# Mutating a nanobody against a sigma-70 region 4 protein

The target was an RNA polymerase sigma-70 region 4 domain-containing protein from Eubacteriales.

Target sequence: MSNTLNRIRKYRELLADINEIDIRIQELEEDILGISGQGMEERTGKTYKITSSVEQQAEKLIEKKEQLYREQIIKKRELKRIENAITILTEEERDIMQIVHIEHRKYYVVQEKLKLSYQRVKQLEKQAAKKMEKYIY

Starting nanobody, numbered sequentially: DVQLVESGGGLVQPGGSLRLSCAASESISRIVLMAWYRQGPGEQRELVAVIALSGNAFYADSVKGRFTISRDNAKNMVYLLMSNLRPEDTAVYYCNRLDGTPWGQGTQVTVSS

The predicted pose of the binder on its target:
Amino acid sequence: MSNTLNRIRKYRELLADINEIDIRIQELEEDILGISGQGMEERTGKTYKITSSVEQQAEKLIEKKEQLYREQIIKKRELKRIENAITILTEEERDIMQIVHIEHRKYYVVQEKLKLSYQRVKQLEKQAAKKMEKYIY
Amino acid sequence: DVQLVESGGGLVQPGGSLRLSCAASESISRIVLMAWYRQGPGEQRELVAVIALSGNAFYADSVKGRFTISRDNAKNMVYLLMSNLRPEDTAVYYCNRLDGTPWGQGTQVTVSS
Repeated sequence: MSNTLNRIRKYRELLADINEIDIRIQELEEDILGISGQGMEERTGKTYKITSSVEQQAEKLIEKKEQLYREQIIKKRELKRIENAITILTEEERDIMQIVHIEHRKYYVVQEKLKLSYQRVKQLEKQAAKKMEKYIY
Repeated sequence: DVQLVESGGGLVQPGGSLRLSCAASESISRIVLMAWYRQGPGEQRELVAVIALSGNAFYADSVKGRFTISRDNAKNMVYLLMSNLRPEDTAVYYCNRLDGTPWGQGTQVTVSS
């Protein structure tokens, strides 16, 4: 089984993960805003130590947010490699990758669309995976 | 399976701008690559731009820096913003999946002084 095909098959999962990270970052931003408002109220209360504790709490959440951004960048890079690799394929090769490996549908679906035998589809699939290999490393 | 209706074409002067729209009859949210093509008089249909689900875009060299492709999956729309138009951009523009059939009617863009 080609490592290239395994990575292509994860395309939709990667996209979902990126979107989920966006949601988590938004939730962290809301939490950070709430802490900042609380800290401003406490500062008017003349307590120096409470201000330091609020700042430490905010710093922890900001650090977590940065970690999520770094994780997301890695996933976005992988998506871009897969997308770029798909653009260099023939129309038949792209149909196979889209239907079988992106959409996770059965080979008979693409066989009917292309009017090709299973053996010919597998041959084209192998040729496509080989072309994409140098872009998905 | 997806029906595609292109619109937004017209007559513009060189240097002008147009925004083309493509309405899909079904959800495009699973389709990784959507594209705009064009066909000039007596020419073969050629790829102009590709937009991925992720928002990554790819362009033909002849339009890079002047055209912007985008998609709105919630509205089932694909767009092509064309700036600094040239007479060479005169064509019927088509939207589709990168490898898709059937083709819509297209939308005519004419750039003339």

All structures and binding changes were predicted computationally, and none was confirmed by measurement.

## 1. Leu33→Phe

The binder's Leu33, in CDR1, rested against the target's Ile86. When Leu33→Phe was introduced, predicted binding held steady. The ring also reached the target's Glu83 and Thr87, but broader contact brought no clear benefit, and the starting design remained the baseline.

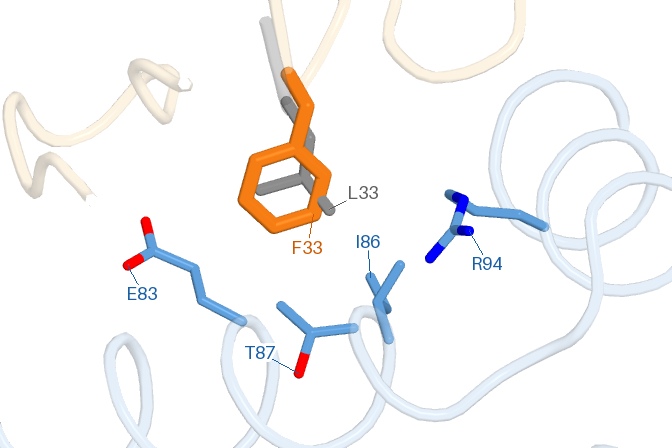
Leu33→Phe, with the old side chain gray, the new one orange and target Glu83, Ile86, Thr87 and Arg94 blue. The close-ups each come from a single predicted structure, whose polar contacts are dashed; some don't hold up in repeat predictions, and the text doesn't count them.

## 2. Leu33→Tyr, Ser54→Asp, Phe58→Val

Leu33 touched the target's Ile86. In CDR2, Ser54 hydrogen-bonded to target Glu83, and Phe58 lay against Glu83, Asn84 and Thr87. The mutant was predicted to grip far less firmly than the baseline and could not be placed reliably. A carboxylate beside Glu83 was one plausible cause, though no mutation was isolated.

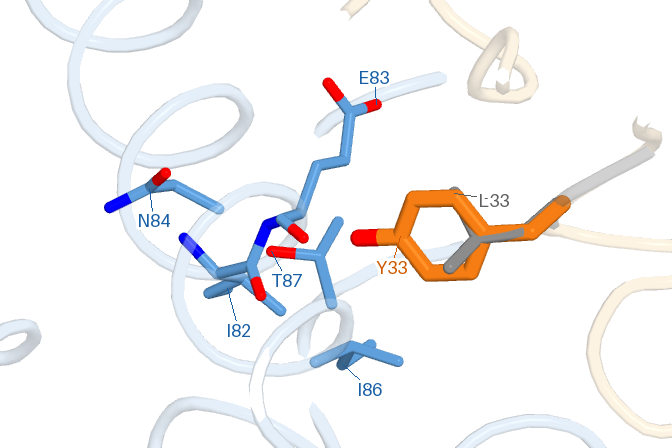
Leu33→Tyr laid onto the earlier pose, near target Glu83, Ile86 and Thr87.

## 3. Asp99→Glu

Asp99, in CDR3, contacted the target's Glu91, Arg94 and Asp95, hydrogen-bonding to the backbone of Asp95 despite their shared charge. The model indicated that Asp99→Glu left the interface about as strong. The longer side chain formed a salt bridge with Arg94 but gave up Asp95, probably an even trade. Asp99 stayed.

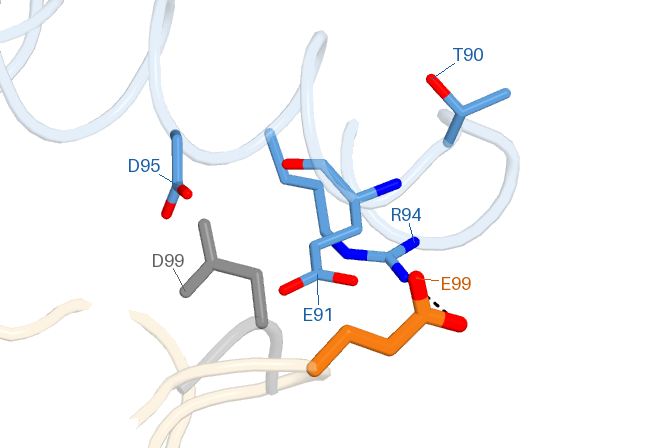
Asp99→Glu near target Glu91, Arg94 and Asp95.

## 4. Leu98→Phe

Leu98, in CDR3, leaned on the target's Arg94. With Leu98→Phe, predicted binding improved, and this mutant became the baseline. Phe98 added contact with target Thr87 and a backbone hydrogen bond to Arg94, while the binder's Val32 gained contact with Ile86. The larger side chain may have seated the loop better against the helical surface.

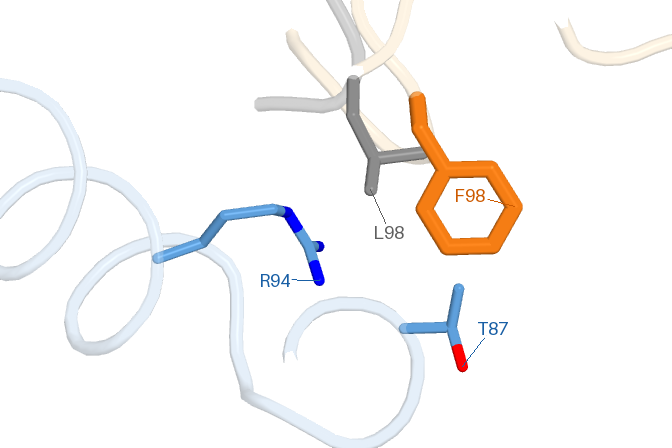
Leu98→Phe near target Thr87 and Arg94.

## 5. Leu33→Phe

Leu33, still against the target's Ile86, was mutated again, now alongside Phe98. The resulting binder was expected to grip about as firmly as the baseline. The ring again spanned target Glu83, Ile86 and Thr87, but the binder's Val32 lost Ile86 and its Arg30 lost Glu103. Gains and losses apparently cancelled, and Leu33 was retained.

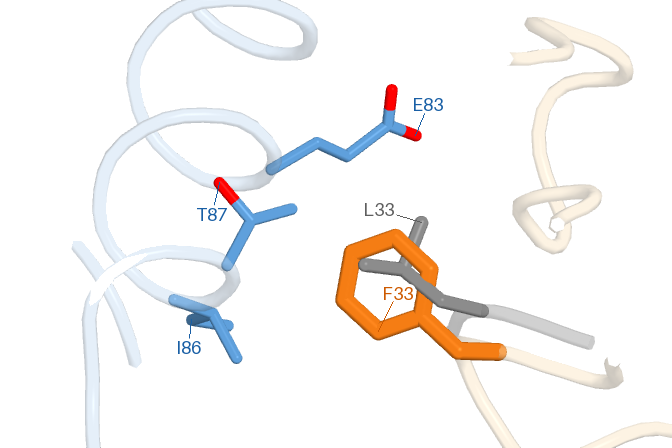
Leu33→Phe near target Glu83, Ile86 and Thr87.

## 6. Ser54→Glu

Ser54 hydrogen-bonded to the target's Glu83. In the model, Ser54→Glu weakened the interface severely, leaving no trustworthy pose. The site probably needed serine's compact hydrogen-bond donor, and glutamate offered only a longer chain with the same charge as Glu83.

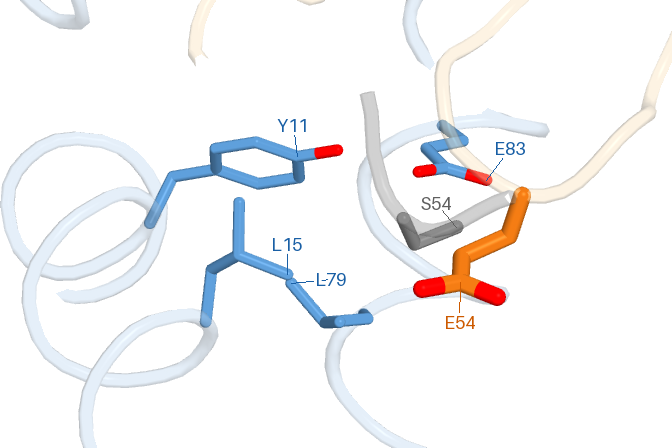
Ser54→Glu near target Tyr11, Leu15, Leu79 and Glu83.

## 7. Leu53→Tyr, Arg97→Lys, Gly100→Phe

Leu53, in CDR2, sat against the target's Tyr11 and Leu15. In CDR3, Arg97 formed a salt bridge with target Asp95 near Lys113, and Gly100 grazed Glu91. When all three mutations were introduced, predicted binding declined sharply, and no dependable pose emerged. Either new ring might have crowded the interface, but the effects could not be separated.

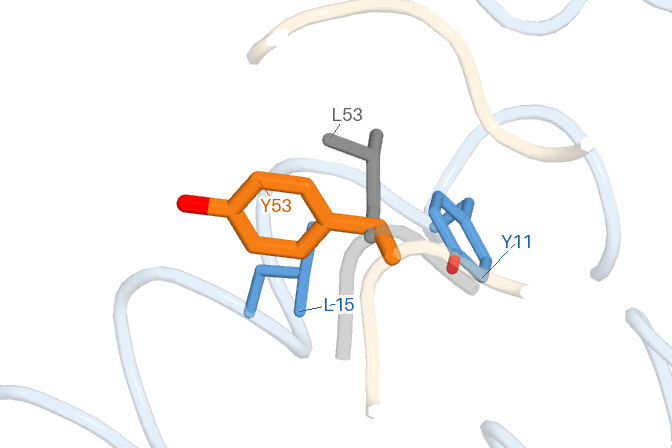
Leu53→Tyr near target Tyr11 and Leu15.

## 8. Thr101→Phe

Thr101, in CDR3, hydrogen-bonded to the target's Glu91 through both backbone and side chain. Thr101→Phe yielded a binder predicted to grip less firmly, so it was dropped. Phe101 made no lasting target contact, the binder's Asp99 now lay near the like-charged Glu91, and its Arg30 lost Glu103. A bulky nonpolar ring was probably ill suited to this acidic spot.

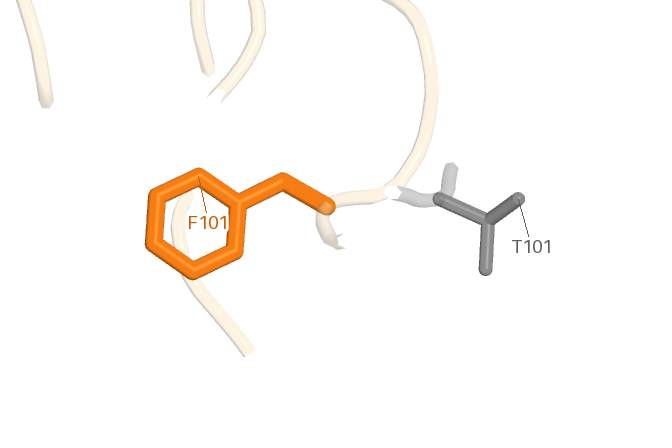
Thr101→Phe with the old binder laid onto the new pose, and no target residue near enough to draw.

## 9. Ile31→Leu, Asn56→Val

Ile31, in CDR1, only brushed the target's Gln98, while Asn56, in CDR2, hydrogen-bonded to Glu83. The model indicated a much weaker interface and gave no reliable pose. Valine's side chain cannot donate a hydrogen bond, which made it the likelier cause, although Leu31 could have contributed.

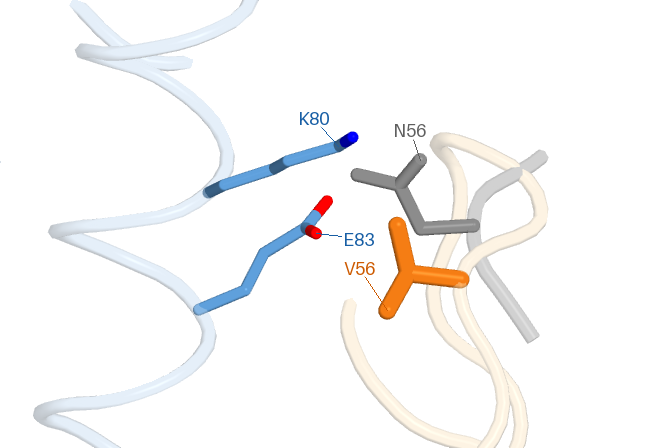
Asn56→Val near target Lys80 and Glu83.

## 10. Leu33→Val, Leu53→Met, Ser54→Ile

Leu33 met the target's Ile86, Leu53 met Tyr11 and Leu15, and Ser54 bonded to Glu83. With these mutations, predicted binding fell steeply, and the binder's placement became uncertain. Losing the Ser54 hydroxyl may have been enough, but the two leucine replacements were not tested separately.

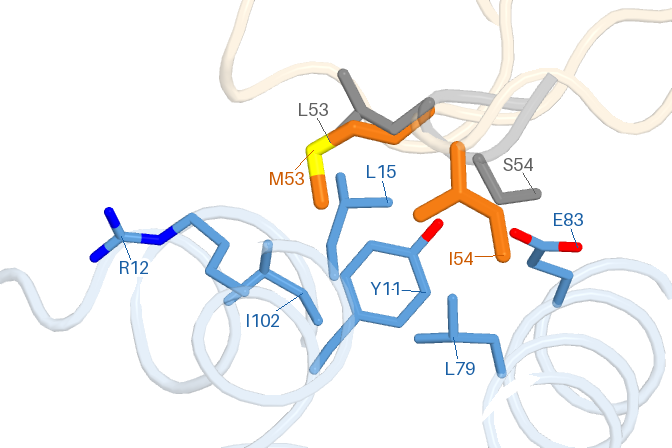
Ser54→Ile and Leu53→Met laid onto the earlier pose, near target Tyr11, Leu15, Leu79 and Glu83.

## 11. Ser54→Trp, Phe58→Gln

Ser54 still bonded to the target's Glu83, whereas Phe58 had no persistent target contact in this baseline. The mutant was expected to grip far less firmly and had no credible pose. Suspicion fell mainly on tryptophan, whose bulk replaced a small interface hydroxyl, though Gln58 was not cleared.

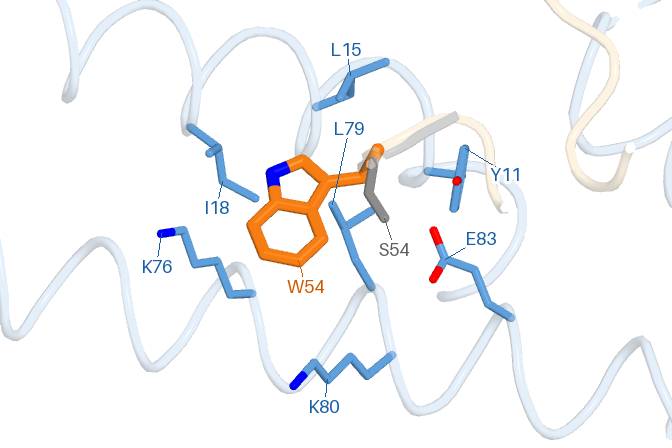
Ser54→Trp near target Tyr11, Leu15, Leu79 and Glu83.

## 12. Val32→Leu, Leu33→Phe

Val32, in CDR1, touched the target's Tyr11, Ile86 and Ile102, with a backbone hydrogen bond to Gln98. Leu33 shared Ile86. In the model, the two mutations strengthened the interface, and both entered the baseline.

Leu32 kept all of valine's partners, Phe33 added target Glu83 and Thr87, and the binder's Arg30 lost Glu103. Since Phe33 alone had been neutral, the gain seemed to require Leu32, by itself or together with the ring. Its extra carbon may have filled the hydrophobic patch more snugly.

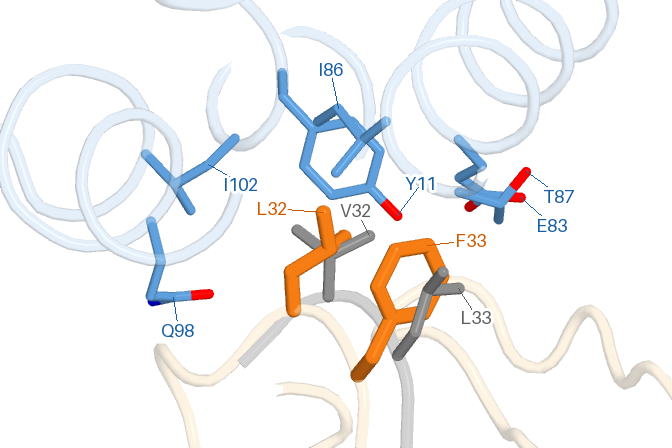
Val32→Leu and Leu33→Phe near target Tyr11, Glu83, Ile86, Thr87, Gln98 and Ile102.

## 13. Ser54→Asn

Ser54 now touched the target's Leu79 as well as bonding to Glu83. When Ser54→Asn was introduced, predicted binding declined drastically, with no reliable pose. Asparagine is neutral and can donate hydrogen bonds, so the site apparently demanded serine's size and geometry as well as its polarity.

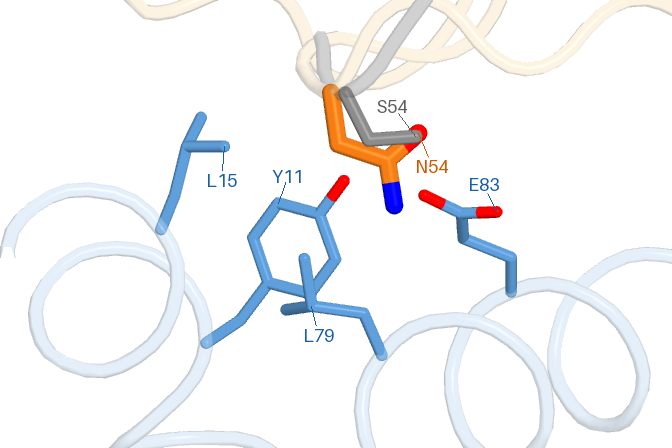
Ser54→Asn laid onto the earlier pose, near target Tyr11, Leu15, Leu79 and Glu83.

## 14. Phe33→Leu, Ser54→Ala, Arg97→Lys

Phe33 covered the target's Glu83, Ile86 and Thr87, Ser54 met Leu79 and Glu83, and Arg97 lay near the like-charged Lys113. These mutations yielded a binder predicted to grip much less firmly.

Leu33 only skimmed the ring's former partners, and Leu32 lost target Ile102. Ala54 made a backbone hydrogen bond to Tyr11 but none to Glu83. Lys97 gained a salt bridge to Asp95 and Leu53 regained Leu15, evidently without compensating. The result suggested that smallness alone was insufficient at position 54, though the mutations were confounded.

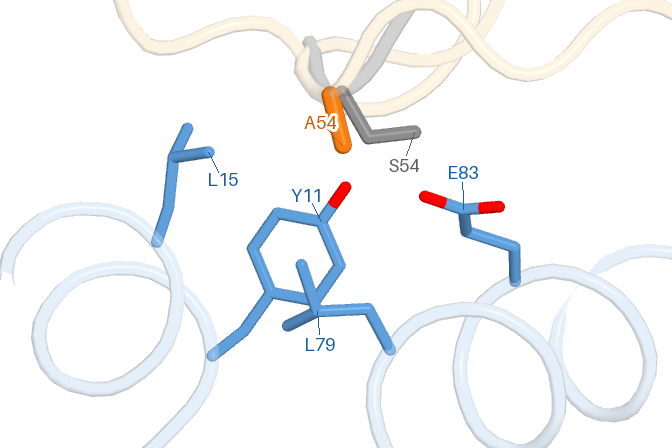
Ser54→Ala near target Tyr11, Leu15, Leu79 and Glu83.

## 15. Ile31→Tyr, Arg97→Asn

Ile31 lightly touched the target's Gln98 and Glu103, and Arg97 remained near Lys113. The model indicated that this pair weakened the interface greatly. Tyr31 just reached Gln98, Asn97 held no stable contact, and the binder's Arg30 left target Arg12, while Leu53 regained Leu15. These modest shifts, which even removed two like-charge pairings, did not explain so large a loss.

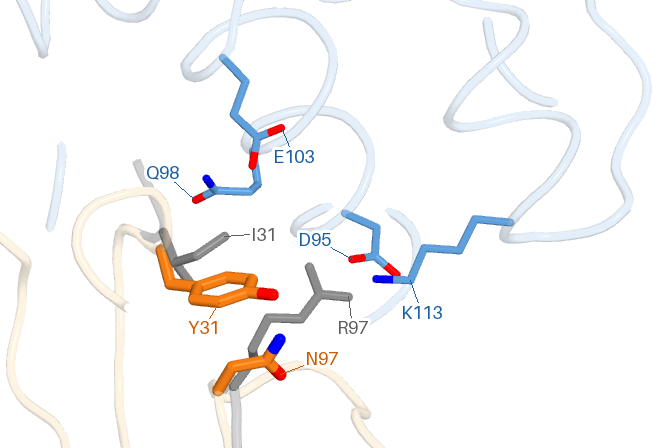
Arg97→Asn and Ile31→Tyr near target Asp95, Gln98, Glu103 and Lys113.

## 16. Phe98→Met, Gly100→Ser, Thr101→Gly

Phe98 rested on the target's Thr87 and Arg94. Gly100 grazed Glu91, and Thr101 by now only brushed Glu91 and Lys113. When the three mutations were introduced, predicted binding improved, and all were kept.

Met98 gave up Thr87 but lay against Arg94 with a backbone hydrogen bond to it. Ser100 bonded to target Asp95 through backbone and side chain, and Gly101 made only faint contact with Lys113. The new bonds to Asp95 were a plausible source of the gain, perhaps helped by glycine's flexibility, but no mutation could be credited alone.

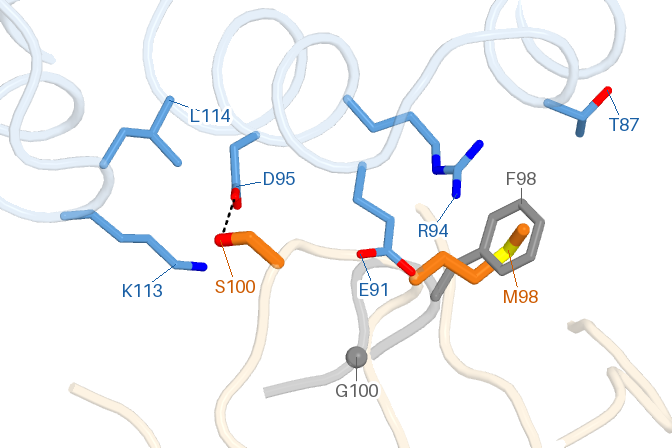
Phe98→Met and Gly100→Ser near target Thr87, Arg94 and Asp95.

## The final design

Mutant 16 was the best overall, with a confidently modelled interface and far better predicted binding than the start. It carried Val32→Leu, Leu33→Phe, Leu98→Met, Gly100→Ser and Thr101→Gly.

Final sequence: DVQLVESGGGLVQPGGSLRLSCAASESISRILFMAWYRQGPGEQRELVAVIALSGNAFYADSVKGRFTISRDNAKNMVYLLMSNLRPEDTAVYYCNRMDSGPWGQGTQVTVSS

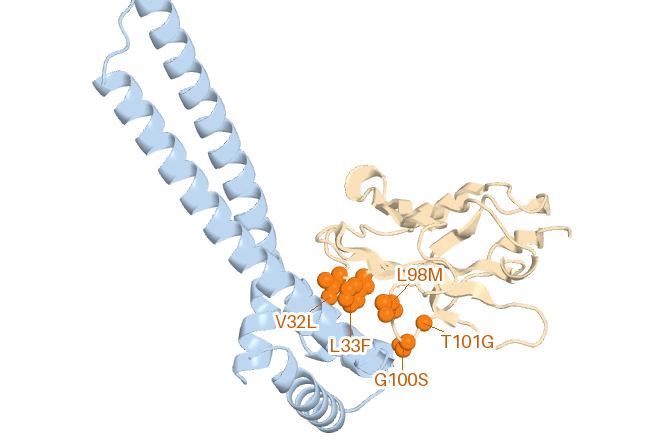
The final complex, with the target pale blue, the binder pale orange and the mutated side chains as orange spheres.

## What the target wanted from a binder

In CDR1, the predictions favored hydrophobic packing: Leu32 against target Tyr11 and Ile86, paired with Phe33 across Glu83, Ile86 and Thr87. The backbones of binder residues 30 and 32 hydrogen-bonded to target Gln98.

In CDR2, they favored Leu53 against target Tyr11, and the small donors Ser54 and Asn56 beside Glu83. Ser54 was the clearest residue to preserve, since every mutant that replaced it fared far worse, including two single mutants.

In CDR3, they favored a sizeable nonpolar residue, Phe or Met, at position 98 against target Arg94. The best design combined this with Ser100 bonded to Asp95, Asp99 salt-bridged to Lys113, and glycine at 101.

The predictions argued against acidic or larger side chains at 54 and a bulky ring at 101. Changes at 31, 53, 56, 58 and 97 appeared only in poorly performing combinations, so those positions called for caution, though their individual effects remained unknown.